# A nanobody against a CpXC domain-containing protein

The surface this nanobody covered, on a CpXC domain-containing protein from the Terrabacteria group, consisted of strands, a cysteine-bearing loop and a short helical stretch. Every structure and effect described here came from computer prediction, and none was confirmed by experiment.

Target: MGKLRLWVMCKSCGREFDTRMRLDRKSFERGTLAANYHLCPHCGQRLTYRKADYLIQEEQPKSTITPPE

Starting nanobody: QVQLVESGGGLVQAGGSLRLSCAASGSDISGKSAGWYRQAPGKQRELVAAISSFGEIKYADSVKGRFTLSRDNAKNTVYLQMNSLKPEDTAVYYCNVHSDGDYWGQGTQVTVSS

Predicted starting complex, target first:
Amino acid sequence: MGKLRLWVMCKSCGREFDTRMRLDRKSFERGTLAANYHLCPHCGQRLTYRKADYLIQEEQPKSTITPPE
Amino acid sequence: QVQLVESGGGLVQAGGSLRLSCAASGSDISGKSAGWYRQAPGKQRELVAAISSFGEIKYADSVKGRFTLSRDNAKNTVYLQMNSLKPEDTAVYYCNVHSDGDYWGQGTQVTVSS
């Protein structure tokens, strides 16, 4: 189980970017993510984002095992 | 390389509807971020609606509840359904796709008369 990478859509230009935040799933689910400032690399605007604004990408762990299904 | 062609603009009475299309060629844009932007004379280009590569859609506050962004991957096309149009929506509308690079269409004029 890897860490979650947190992305947002910029509130100004609408482009997505990686906030560089990495949390395990339990920390994300339990956490009260206060309004956090992130600089948009596309338009240069630094705005605040809340827990509901984050888009979640699971970081791929090192694994050679193919899951059954 | 991606080429984008917008269509569906025109003149419409206030309260009317238009559907904009953005047809992509040269590359498959499925799963890529895309969006619609508009620019009125004398103003800066502003976000109207965008979809992330995660499938999340964001709208400008001024269009929420009236405009709907959608995508048809089989046609390699992004749409903007515009309902309850107002004179303030008058602008050139541009399609944007971010894939291997940042691509823009040439724009389509939307004019809303009172």

Numbering runs sequentially along each chain, without an antibody scheme. In the starting model, the binder's CDR2 lay across target Trp7, Met9, Leu55 and their neighbours and hydrogen-bonded to Glu16. Framework Tyr37 and Leu47 met the target around Cys13, while CDR3 His98 and Asp102 engaged target Arg15. All mutations were in the binder.

## S53N and D102N

S53N with D102N was strongly disfavored by the calculation. In the starting design, CDR2 Ser53 hydrogen-bonded to target Glu16, and CDR3 Asp102 formed a salt bridge with Arg15. The mutant could not be placed reliably. Lengthening the serine or neutralizing the aspartate could each have been responsible.

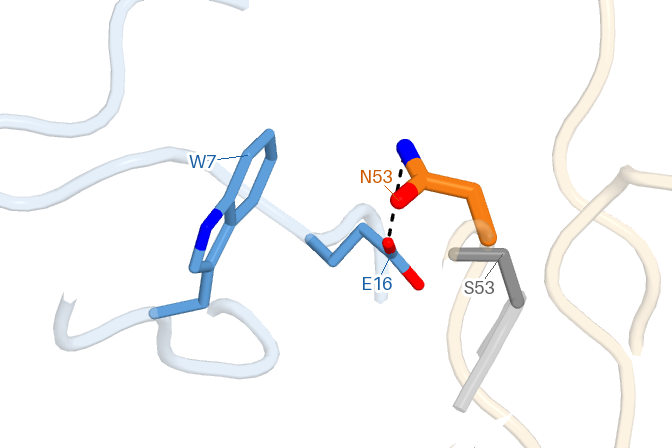
S53N near target Trp7 and Glu16, with the old side chain gray, the new one orange and target residues blue. Here and below, any dashes link polar atoms that lie close in one sampled model; only those that persist from model to model count as bonds in the text.

## A50P and E56F

The CDR2 pair A50P and E56F also gave a large predicted loss, leaving the binding mode uncertain. Ala50 had rested on target Gly14, and Glu56 on Met9 and Leu55. Proline may have distorted the strand, but its effect could not be separated from the phenylalanine's.

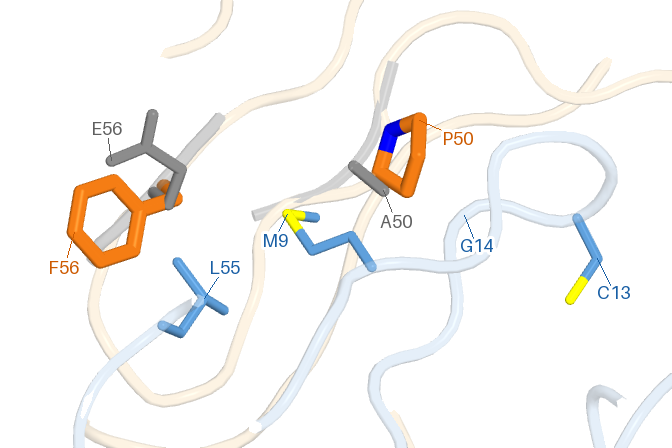
A50P and E56F laid onto the earlier pose, with target Met9, Cys13, Gly14 and Leu55.

## S52N

S52N was expected to be a much weaker binder. CDR2 Ser52 had sat against target Met9 and Glu16, and asparagine yielded no dependable complex. Even a modest increase in size apparently exceeded the room available.

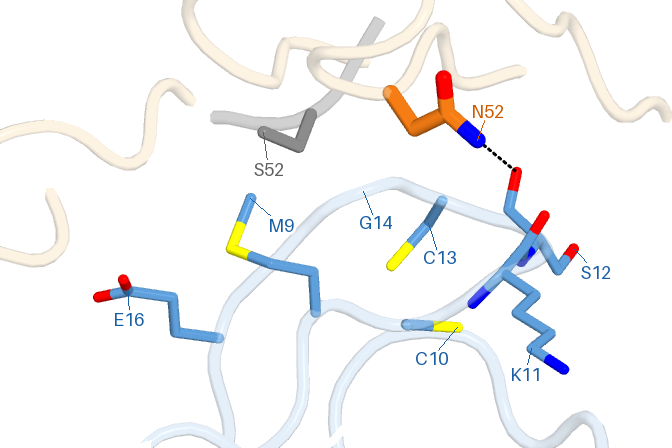
S52N beside target Met9, Gly14 and Glu16.

## S52R

S52R underperformed badly in silico, again without a credible placement. Arginine might in principle have paired with target Glu16, but its bulk probably mattered more than its charge.

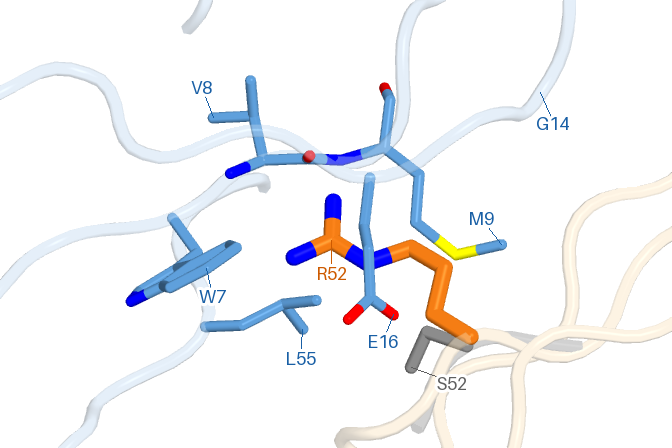
S52R laid onto the earlier pose, near target Trp7, Met9 and Glu16.

## S33E

S33E, in CDR1, was predicted to be advantageous and became the best design so far. Serine had only grazed target Glu16. Glutamate reached far enough to form a salt bridge with Arg15 and a hydrogen bond to the Glu16 backbone. These seemingly outweighed both the nearby negative charge of Glu16 and the loss of binder Asp102's bridge to Arg15.

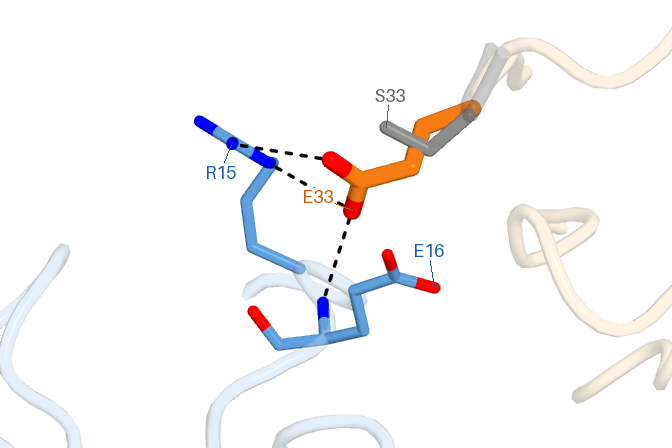
S33E with target Arg15 and Glu16.

## F54L and E56Y

Adding F54L and E56Y in CDR2 produced a predicted loss. Phe54 had covered target Trp7, Glu16, Leu55 and Gln57, whereas leucine kept only Trp7 and Gln57. Tyr56 gained a hydrogen bond to the target's Ile56 backbone but left Met9. Binder Leu47 and Ala50 also lost contact with Cys13 and Gly14, respectively, suggesting a looser fit overall.

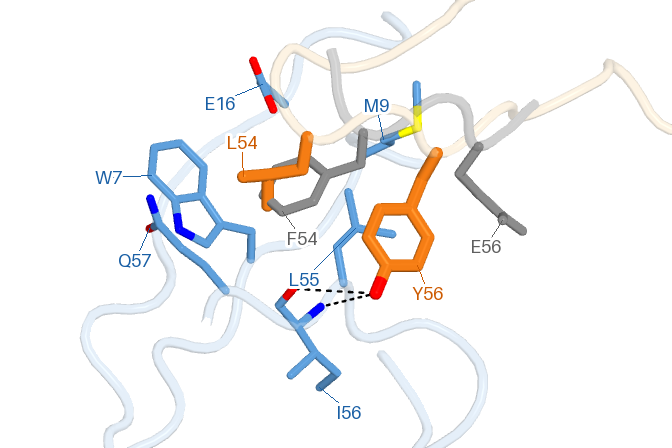
F54L and E56Y among target Trp7, Met9, Leu55, Ile56 and Gln57.

## S52Y

The calculation heavily disfavored S52Y and found no convincing arrangement of the complex. A large ring in place of the serine lying against target Met9 and Glu16 fitted the picture of a cramped site.

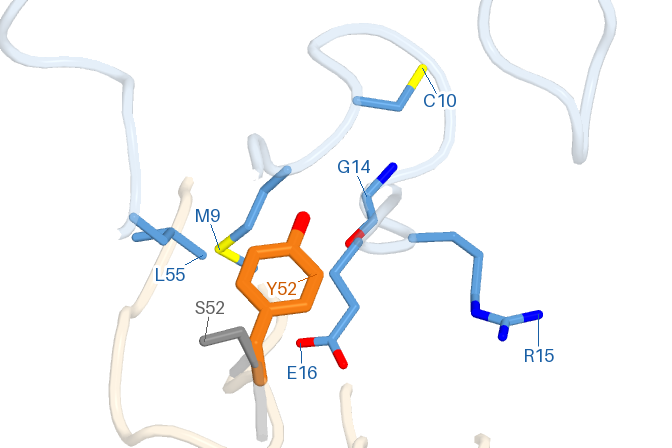
S52Y laid onto the earlier pose, near target Met9, Gly14 and Glu16.

## A50R

A50R outperformed the best design so far in silico and was carried forward with S33E. Alanine had touched only target Gly14, while arginine extended over Met9 and Arg15 too. The added packing presumably compensated for bringing like charges together.

The neighbours rearranged as well. Binder Asp102 regained its bridge to Arg15 as Glu33 lost its own, and Ser52 and His98 stopped packing against Glu16 and Arg15, respectively.

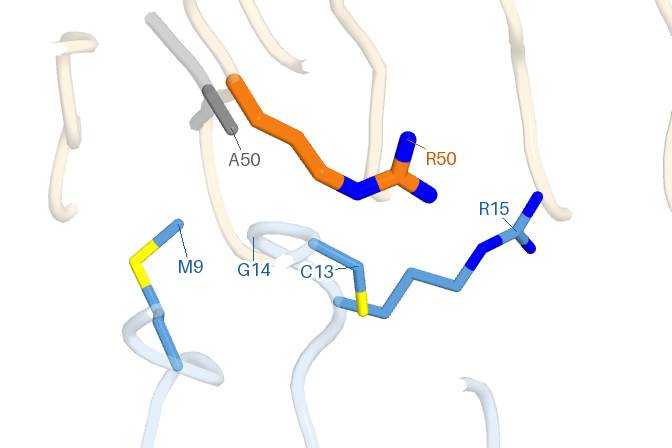
A50R with target Met9, Cys13, Gly14 and Arg15.

## F54G

F54G was predicted to be severely damaging, and the binder's position became uncertain. Glycine removed the ring that had spread over target Trp7, Leu55 and their neighbours, probably eliminating a hydrophobic anchor.

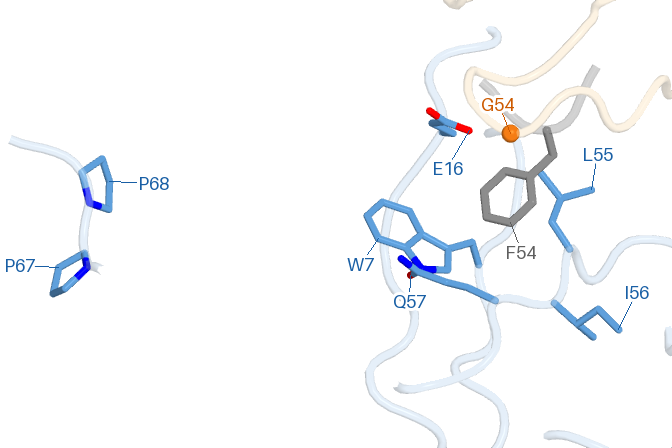
F54G near target Trp7, Glu16, Leu55 and Gln57.

## E56R and N96Q

With E56R and N96Q, the nanobody was expected to be a stronger binder, and both mutations were kept. Arg56 preserved the glutamate's packing against target Met9 and Leu55 and added hydrogen bonds to the backbone of Ala52, Asp53 and Tyr54. Its guanidinium group is well suited to donating to clustered carbonyls.

In CDR3, Gln96 merely brushed Arg15, as asparagine had, while binder Glu33 recovered its salt bridge. The contacts pointed to Arg56 as the main contributor, although neither mutation was tested alone.

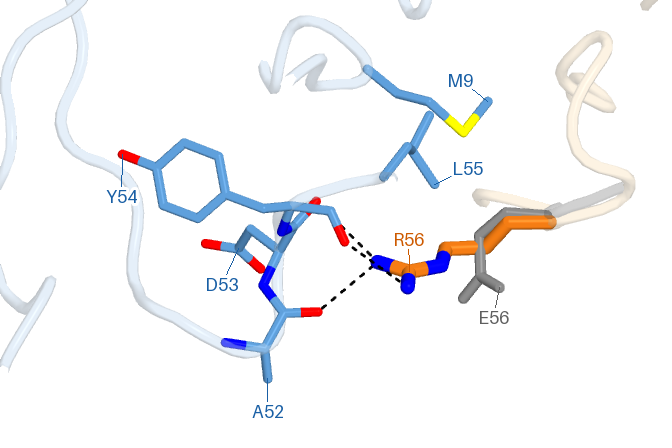
E56R with target Met9, Ala52, Asp53, Tyr54 and Leu55.

## E33D and F54M

Combining E33D with F54M brought a steep predicted loss. The shorter Asp33 still bridged to target Arg15, but lost the hydrogen bond to the Glu16 backbone while remaining near that residue's charge. Met54 kept Trp7 and Leu55 but gave up Glu16 and Gln57. Either change could have accounted for the decline.

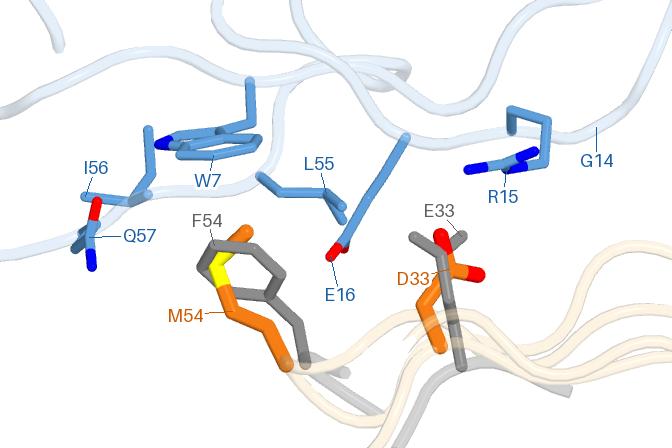
E33D and F54M with target Trp7, Arg15, Glu16, Leu55 and Gln57.

## E33K

E33K was sharply disfavored by the calculation and had no trustworthy binding mode. Lysine could neither pair with target Arg15 nor accept the backbone hydrogen bond from Glu16, and any attraction to the Glu16 side chain was apparently insufficient.

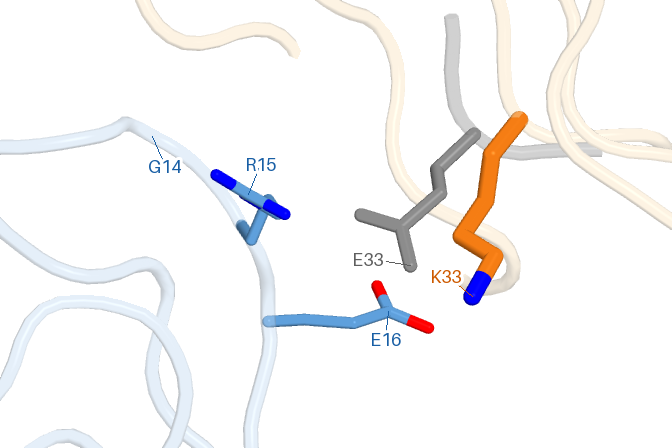
E33K near target Gly14, Arg15 and Glu16.

## S53G and R56K

The S53G and R56K mutant underperformed in silico. Gly53 held target Glu16 through its backbone but lacked serine's side-chain hydrogen bond. Lys56 retained the packing and the bond to the Ala52 backbone, yet missed Asp53 and Tyr54. Preserving the positive charge thus did not preserve the network, though the two mutations' costs could not be apportioned.

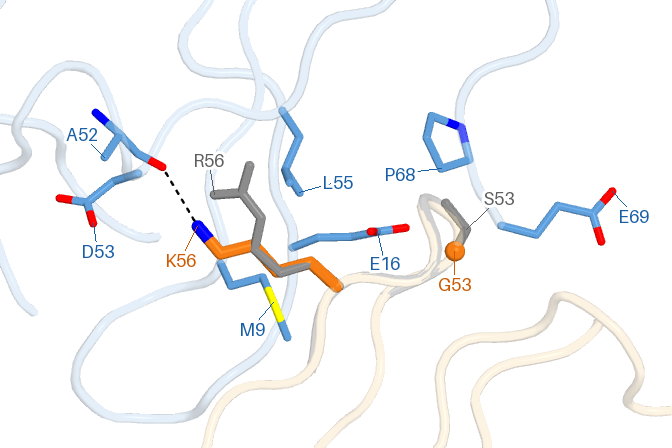
S53G and R56K with target Met9, Glu16, Ala52, Asp53 and Leu55.

## Q96W

Q96W was expected to be a far weaker binder and could not be docked with assurance. Gln96 had made only glancing contact with target Arg15, so lost contacts did not explain this. The indole may have crowded neighbouring side chains.

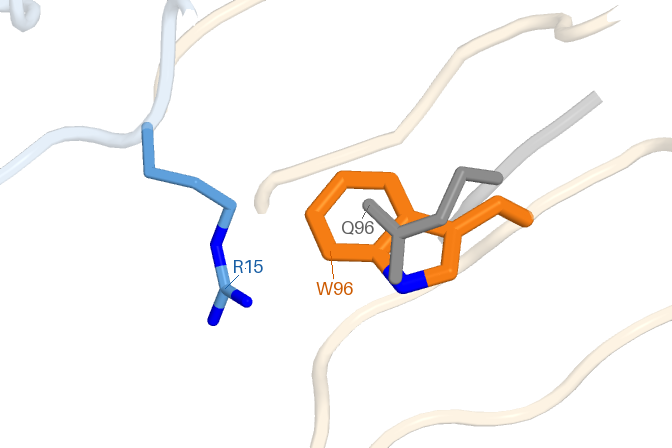
Q96W near target Arg15.

## E33V and R50T

Together, E33V and R50T were predicted to be highly damaging, with no well-defined complex. Valine removed the carboxylate that engaged target Arg15 and the Glu16 backbone, and threonine lacked arginine's reach over Met9 and Arg15. Because serine and alanine had worked at these positions in the starting model, the branched shapes may also have fitted poorly.

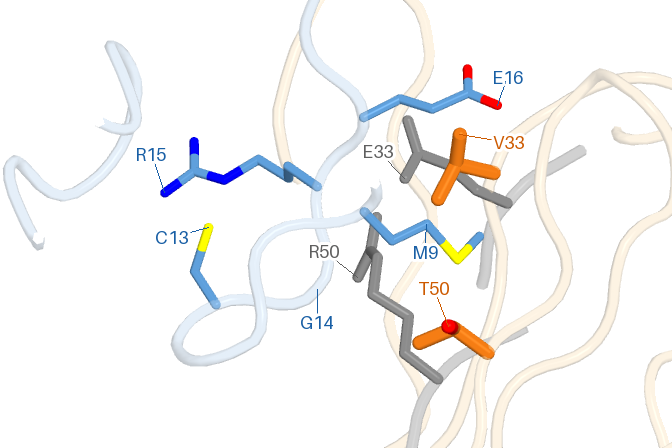
E33V and R50T near target Met9, Gly14, Arg15 and Glu16.

## R50Y

A large predicted loss followed R50Y, and the binder's placement was unresolved. The space over target Met9, Gly14 and Arg15 had accepted both a small alanine and a flexible arginine, so the rigid ring was probably the wrong shape.

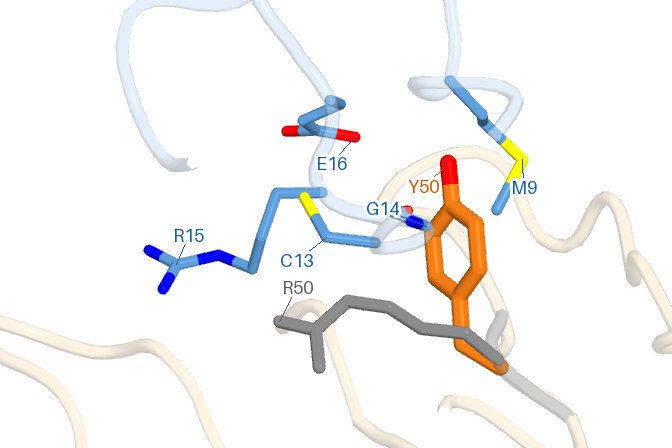
R50Y laid onto the earlier pose, near target Met9, Gly14 and Arg15.

## K32R

K32R was predicted to be tolerated, with essentially no change, and was not retained. Neither lysine nor arginine at this CDR1 position made lasting contact with the target.

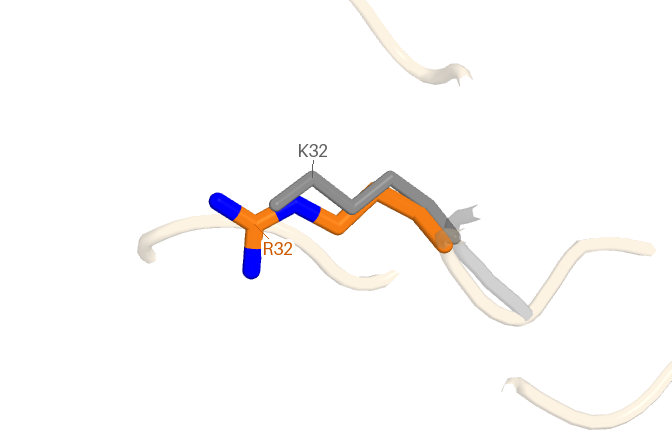
K32R, with no target residue close enough to be drawn.

## R50L and S52F

R50L with S52F fell far behind the best design so far in silico, giving no reliable complex. Arg50 and Ser52 had both lain against target Met9. Phenylalanine echoed the other enlargements of Ser52, so little could be concluded about leucine itself.

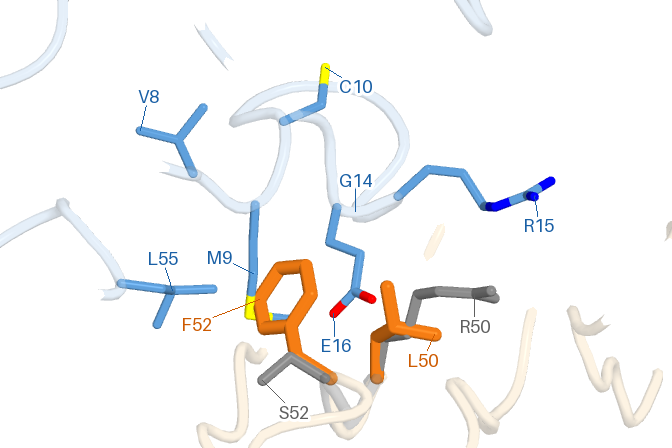
R50L and S52F laid onto the earlier pose, near target Met9, Gly14, Arg15 and Glu16.

## F54N

F54N was strongly disfavored by the calculation. Asparagine touched only target Leu55, abandoning Trp7, Glu16 and Gln57. A small polar amide was apparently a poor substitute for a broad aromatic face.

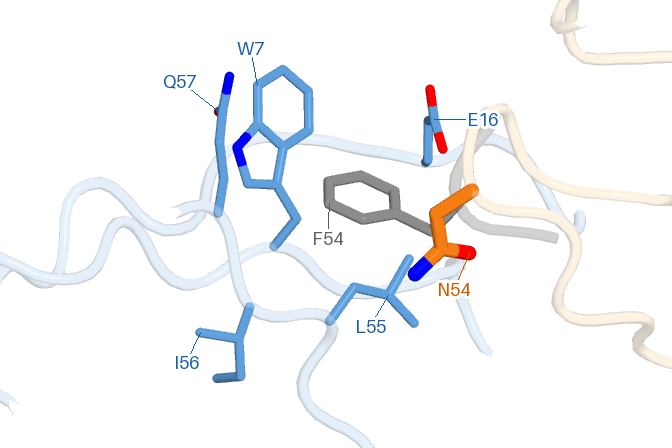
F54N near target Trp7, Glu16, Leu55 and Gln57.

## The resulting design

The best design overall carried S33E, A50R, E56R and N96Q. It had a confidently modelled interface and was expected to be a much stronger binder than the starting nanobody.

Final nanobody: QVQLVESGGGLVQAGGSLRLSCAASGSDISGKEAGWYRQAPGKQRELVARISSFGRIKYADSVKGRFTLSRDNAKNTVYLQMNSLKPEDTAVYYCQVHSDGDYWGQGTQVTVSS

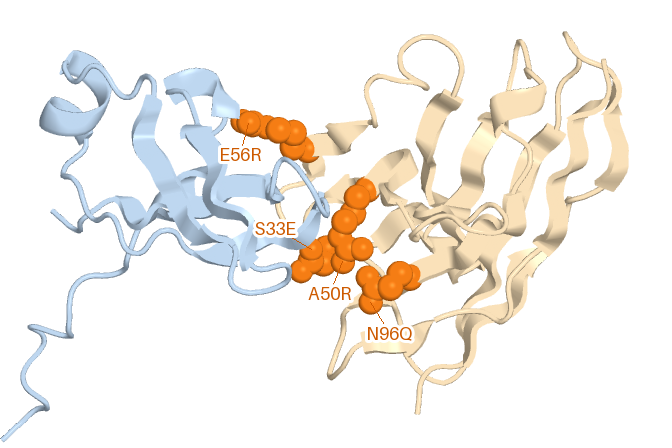
The final complex, with the target pale blue, the binder pale orange and side chains that differ from the start as orange spheres.

## What this target wants from a binder

The predictions favored a CDR2-centred interface. Within it, they preferred aromatic Phe54 over target Trp7 and Leu55, flexible Arg50 across Met9, Gly14 and Arg15, and Arg56 bonding to the backbone from Ala52 to Tyr54. Position 52 needed to stay small, and Ser53 supplied a hydroxyl for target Glu16.

Around target Arg15, the models favored binder Glu33, long enough also to reach the Glu16 backbone, alongside His98 and Asp102. Binder Tyr37, Leu47 and Lys58 completed the interface around target Met9 to Gly14, but were never varied.

The calculations argued against enlarging Ser52, placing bulky rings at binder positions 50 or 96, putting a positive charge at 33, and trading Phe54 for a small or polar residue.